# Edits to a nanobody directed at a bAvd-like protein

The target was a bAvd-like domain-containing protein from Desulfobacterales.

Target sequence: MTLQTGDIHALTRVYDLLLWIIPVLEKYPKTQKFLLADRIETGLLDIQDLLLQAVYTKQKLQALHQSNMRLEQIRFLIRLSKDLRFLGLKQYEHASGRVDEIGREIGGWIRHCRGRETQ

Starting nanobody, numbered sequentially along the chain: QVQLQESGGGLVQAGGSLRLSCAKSGRPLIIHYMGWFRQAPGKEREFVAAIRLFFGITNYADSVKGRFTILRDKGMNTAYLQMNSLEPEDTAVYYCAATLGRSLTLSSADFWGQGTQVTVSS

Modelled complex:
């Protein structure tokens, strides 16, 4: 099993964000725990699955682009969490920063894959 | 790679109880669902129970509802199957399974354990 530098970093970033955010999501009010918190957790788990699929498939770009689309949805839900005051400002900044890091790693992975296709 | 290791199987008399454990190790991936399937001699492997690890939502096969309980530890790396009121029909190899996906089915399971034998005698 061979991982490129970008795929190792992207998966690690997603795993670390999940470890950090799950206890935070459990503190959401009960009415939103099984709506907003559920969607954030599930979306991040979907990204983990898509990135892992990208490791094992030759056609990586589809999974990577789907990961980006899901990441944008997560970004909006995290902002909504802040606007509804389920996250404090420092928690929001931390989560948003980690989402940005994941986006940079996925973007780098996409550029690597496109470079190989044009050669 | 993720590895799953079952333990807790054995021989028990009808009406008795056993608790199976399944421990996850290996690659640090967050598992969405863990659960159990079983396969009796001459039969197809069948679903028994599943749990969504972090929200604790459980599903059971009709044949085990009320008798079996799936549980998870706080660390979210171990699932347990508490089996009460065991009957000879529960005799099977029990397999732990896990998925990164949105449901745990025979076709959607991403990882499997090696299995542990449960034998229920009259």
């Amino acid at each position: 099993m061979t991982l490129q530098t970008g795929d190792i970093h992207a998966l690690t970033r997603v795993y670390d964000l999940l470890l950090w955010i799950i206890p935070v999501l459990e503190k959401y009010p009960k009415t939103q725990k099984f709506l907003l918190a559920d969607r954030i957790e599930t979306g991040l788990l979907d990204i983990q699955d898509l990135l892992l699929q990208a490791v094992y498939t030759k056609q990586k770009l589809q999974a990577l682009h789907q990961s980006n689309m899901r990441l944008e949805q997560i970004r909006f839900l995290i902002r909504l969490s802040k606007d509804l005051r389920f996250l404090g400002l420092k928690q929001y900044e931390h989560a948003s920063g980690r989402v940005d890091e994941i986006g940079r790693e996925i973007g780098g992975w996409i550029r690597h894959c496109r470079g190989r296709e044009t050669q | 790679q993720v590895q799953l290791q079952e333990s807790g199987g054995g021989l028990v008399q009808a009406g008795g109880s056993l608790r199976l454990s399944c421990a996850k190790s290996g690659r640090p991936l967050i598992i969405h669902y863990m659960g159990w399937f079983r396969q009796a001699p001459g039969k197809e492997r069948e679903f028994v129970a599943a749990i969504r690890l972090f929200f604790g939502i459980t599903n059971y096969a009709d044949s085990v509802k009320g008798r079996f309980t799936i549980l998870r530890d706080k660390g979210m790396n171990t699932a347990y199957l508490q089996m009460n009121s065991l009957e000879p029909e529960d005799t099977a190899v029990y397999y732990c399974a896990a998925t990164l996906g949105r449901s745990l089915t025979l076709s959607s399971a991403d990882f499997w354990g090696q299995g542990t034998q449960v034998t229920v005698s009259s």

All structures and binding effects described here were computed, and none was measured.

Mutant 1. The predicted effect of L29N/G101I on affinity was detrimental. In the starting binder, L29 of CDR1 lay against target Q48 and L52, while G101 of CDR3 only grazed target D49. The mutant could not be placed reliably on the target. Losing a hydrophobic partner for L52 may have hurt, as may the added bulk at 101. The starting nanobody remained the working design.

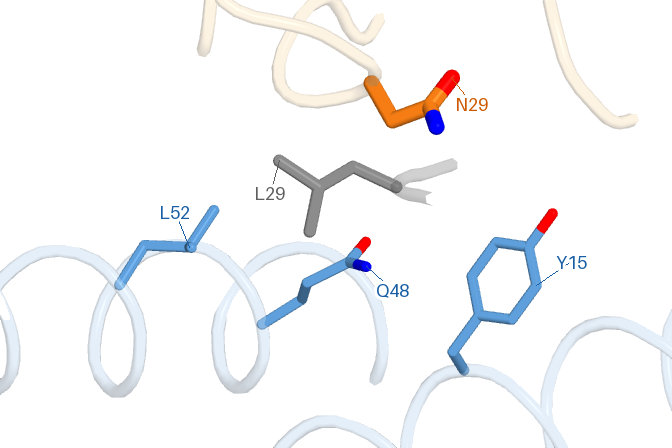
L29N beside target Y15, Q48 and L52, with the old side chain gray, the new one orange and target residues blue. Throughout, dashed lines are the polar contacts of just the one model drawn; a bond that most other predictions lack is treated as absent in the text.

Mutant 2. R27G/F54W produced weaker predicted binding. Binder R27 in CDR1 had made glancing contacts, including with target L11, L52 and Y56, and F54 in CDR2 had rested on target I22 and E41. No dependable binding mode emerged. Tryptophan may have been too large, or glycine may have loosened CDR1. Neither edit was kept.

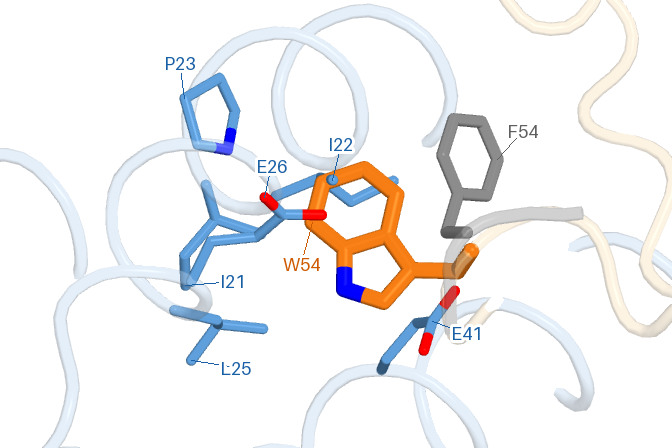
F54W overlaid on the working design's pose, near target I22, L25, E26 and E41.

Mutant 3. Modelled engagement of the target by the R52G/F55I mutant waned. In CDR2, binder R52 had formed salt bridges with target D38 and E41, and F55 had lain against target K33, F34 and D38. The new contacts were uncertain. Removing a positive charge from this acidic patch was a plausible cause, although F55I may have contributed. Both edits were dropped.

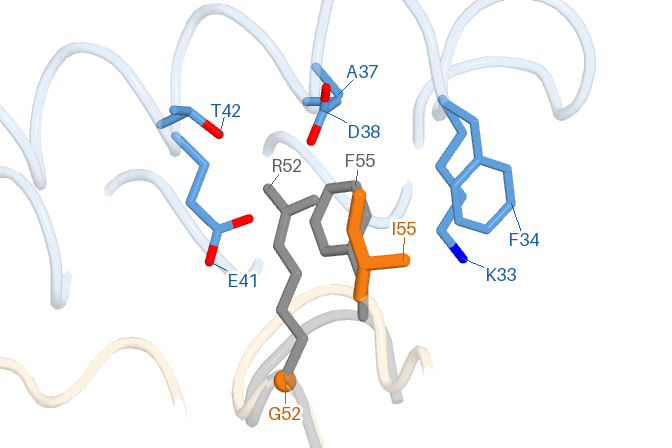
R52G/F55I overlaid on the working design's pose, near target K33, F34, D38 and E41.

Mutant 4. F54L/F55I was expected to weaken binding and was set aside. The binder's adjacent phenylalanines had together covered target I22, K33, F34, D38 and E41. Their replacements stayed hydrophobic but lacked broad ring faces, which may have reduced packing. The mutant's placement was too uncertain to confirm this.

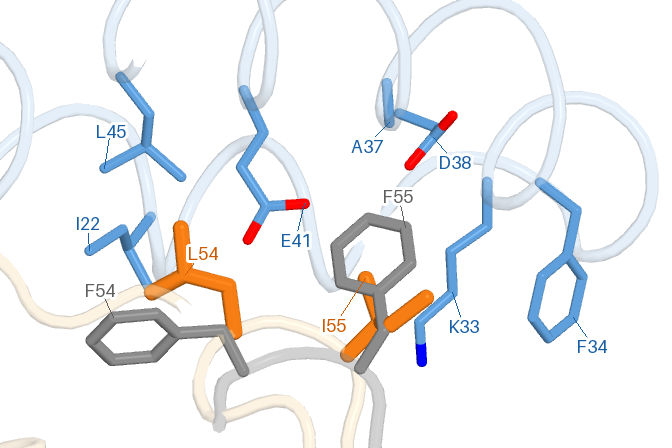
F54L/F55I with target I22, K33, F34, D38 and E41.

Mutant 5. L29I/L100M was predicted to bind more loosely than the working design. Binder L29 had contacted target Q48 and L52, and L100 in CDR3 had leaned on target D49. Although both edits were conservative, no credible complex resulted, suggesting that shape mattered at one or both positions. The working design was unchanged.

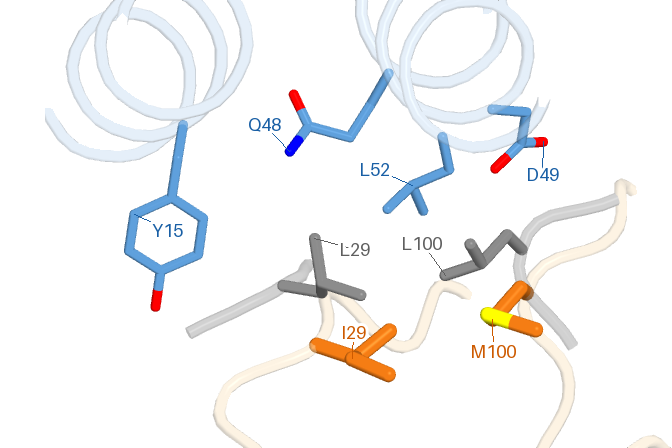
L29I/L100M with target Y15, Q48, D49 and L52.

Mutant 6. Against the working design, P28Q/L100R lost on predicted affinity. Binder P28 had sat against target Y15, and binder L100 against target D49. An arginine might have paired with that aspartate, but the mutant had no well-defined placement, and the contacts did not explain the result. Neither edit was retained.

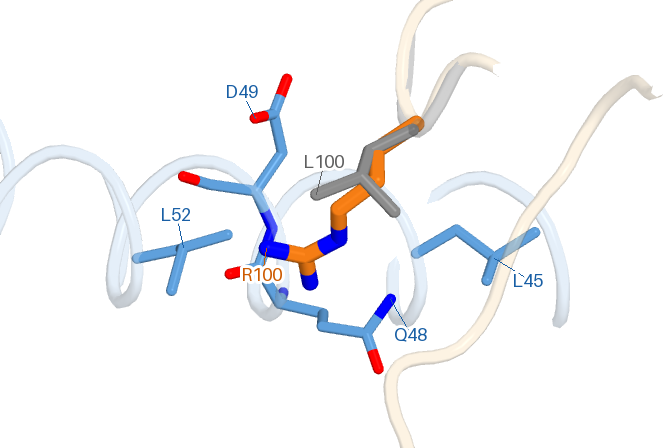
L100R overlaid on the working design's pose, near target L45, Q48, D49 and L52.

Mutant 7. The computed effect of P28E/D110R on affinity was beneficial. Binder E28 kept the contact that proline had made with target Y15. In CDR3, D110 had lacked a stable partner, whereas R110 formed a salt bridge with target D49. Elsewhere, binder R27 gained a hydrogen bond to target Y56, and binder I57 and R102 settled against target F34 and T42, respectively. Reversing a charge near an acidic surface offered a likely explanation, though neither edit was tested alone. This mutant became the working design.

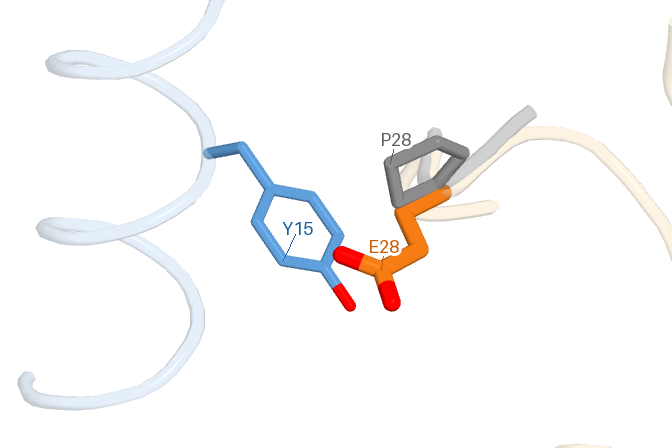
P28E beside target Y15.

Mutant 8. I30V/F55W produced tighter predicted binding. Like isoleucine, binder V30 nestled against target Y15, L18 and L45 and made a backbone hydrogen bond to Q48. Binder F55 had by now lain against target A37, D38 and E41; W55 contacted L25, E26, A37 and E41 and hydrogen-bonded to E41. The larger ring and its NH donor may have suited this partly polar patch, but a contribution from valine could not be excluded. Both edits were carried forward.

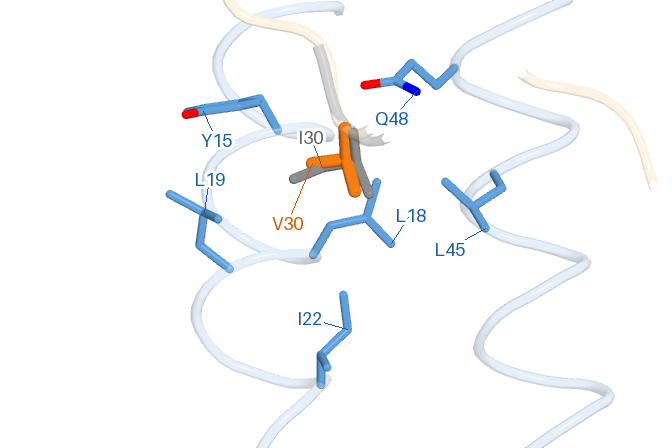
I30V among target Y15, L18, L45 and Q48.

Mutant 9. With L29E/F54L, modelled engagement of the target waned sharply. Binder L29 had rested on target Q48 and L52, and binder F54 on target I22 and E41; the new contacts could not be established. A carboxylate would plausibly fit poorly beside the hydrophobic L52, although the cost of F54L was not separable. The pair was discarded.

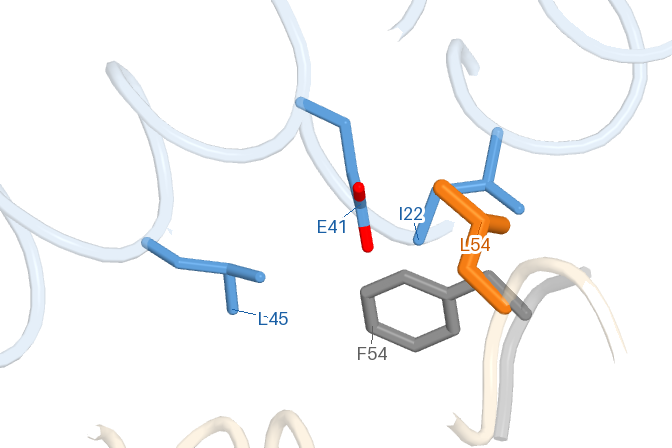
F54L overlaid on the working design's pose, near target I22, E41 and L45.

Mutant 10. L29Y was expected to weaken binding greatly and was not kept. Replacing only the binder leucine that met target Q48 and L52 left no trustworthy complex. The site may have been unable to accommodate a larger ring with a polar tip.

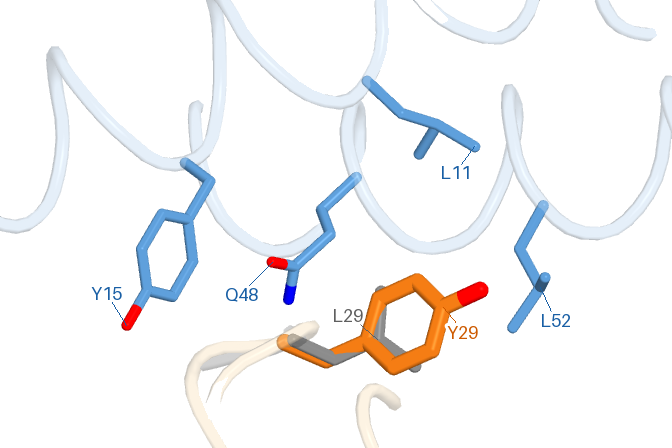
L29Y with target L11, Y15, Q48 and L52.

Mutant 11. F54S was predicted to bind more tightly than the working design. Binder F54 had pressed against target I22 and E41, whereas S54 hydrogen-bonded to E41. The gain came even though binder R27 lost its packing against target L52. A small hydroxyl-bearing side chain apparently suited the glutamate better than a hydrophobic one, consistent with the earlier paired losses involving tryptophan or leucine here. S54 entered the working design.

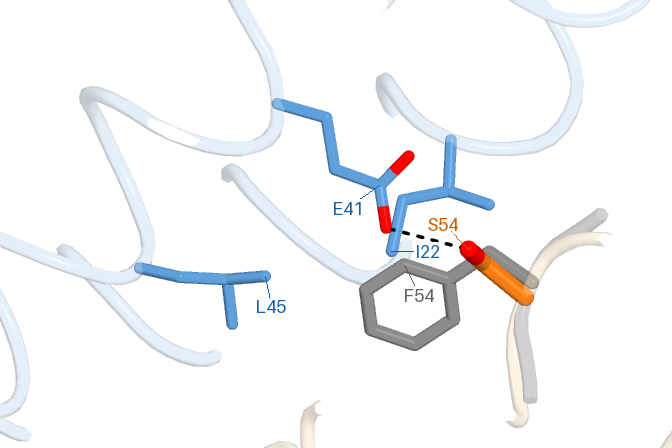
F54S with target I22, E41 and L45.

Mutant 12. Against the working design, E28Y/L100N lost heavily on predicted affinity. Binder E28 had contacted target Y15, and binder L100 had contacted target D49. The mutant had no reliable placement, and the old contacts did not account for so large a loss. Both edits were dropped.

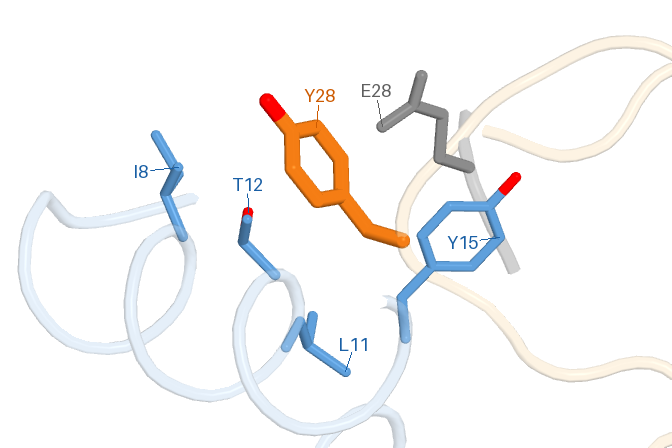
E28Y overlaid on the working design's pose, near target I8, L11, T12 and Y15.

Mutant 13. The predicted effect of L29D on affinity was strongly detrimental. No convincing bound arrangement remained once a short, charged side chain replaced the binder leucine facing target Q48 and L52. Together with L29Y and the paired asparagine, isoleucine and glutamate edits, this suggested a need for both the hydrophobicity and the shape of leucine. L29 was retained.

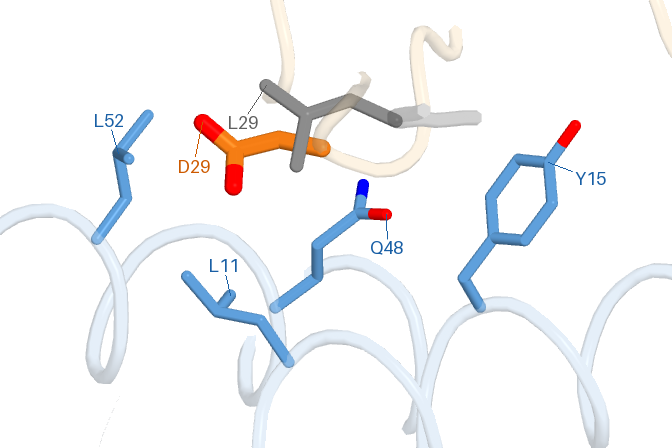
L29D overlaid on the working design's pose, near target L11, Y15, Q48 and L52.

Mutant 14. R27I/V30Y produced weaker predicted binding. Binder R27 had brushed target L11, L52 and Y56, while I27 brushed only L52. Binder Y30 kept valine's contacts and also reached target L19 and I22, and binder R102 gained a hydrogen bond to target T42. These added contacts did not explain the loss, although crowding or burial of the tyrosine hydroxyl was possible. The working design stood.

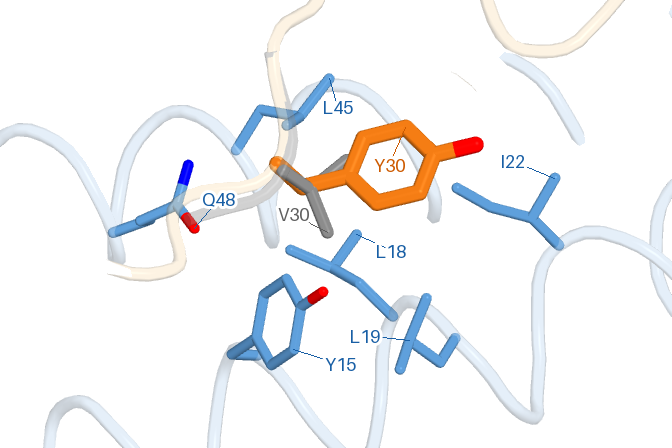
V30Y among target Y15, L18, L19, I22, L45 and Q48.

Mutant 15. Modelled engagement of the target by the R27M/G101N mutant intensified. Binder M27 packed against target L52, which arginine had only skimmed. Binder G101 had made no lasting contact, whereas N101 lay against target L45 and D49 and hydrogen-bonded to D46 and D49. Binder R102 also no longer sat near the like-charged target R70. Each new side chain appeared to match its surroundings, so either or both may have helped. Both were kept.

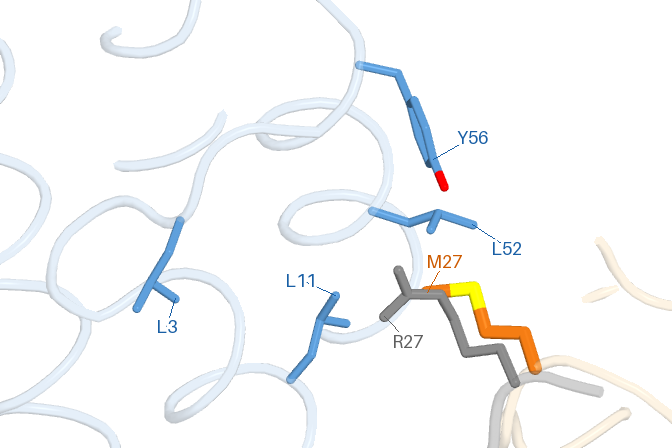
R27M with target L3, L11, L52 and Y56.

The best design overall was mutant 15, which carried R27M/P28E/I30V/F54S/F55W/G101N/D110R. It was predicted to bind far better than the starting nanobody, with a confidently modelled interface.

Final sequence: QVQLQESGGGLVQAGGSLRLSCAKSGMELVIHYMGWFRQAPGKEREFVAAIRLSWGITNYADSVKGRFTILRDKGMNTAYLQMNSLEPEDTAVYYCAATLNRSLTLSSARFWGQGTQVTVSS

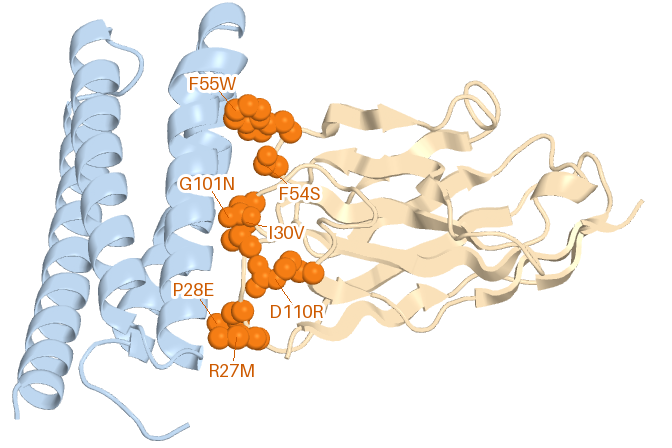
The final complex, with the target pale blue, the binder pale orange and side chains differing from the start shown as orange spheres.

Overall, the predictions favored a binder that met the target's helical surface with both hydrophobic packing and partners for its acidic residues. In CDR1, this meant leucine at 29 beside target Q48, a compact aliphatic residue at 30 against target Y15, L18 and L45, and methionine at 27 against target L52. Binder E28 and H32 added contacts with target Y15 and L45, respectively. Along the acidic stretch, the predictions favored positive charges and hydrogen-bond donors: binder R52 for target D38 and E41, S54 for E41, R102 for D46, R110 for D49, and N101 for both D46 and D49. They also favored a large aromatic residue at binder position 55, where tryptophan finally covered target E26, K33, F34, A37 and D38.

Only the preferences for L29 and S54 rested on single edits. The predictions argued most clearly against a charged or aromatic replacement for binder L29. With less certainty, they disfavored removing R52, shrinking position 55, placing bulky residues at 30 or 54, and replacing L100.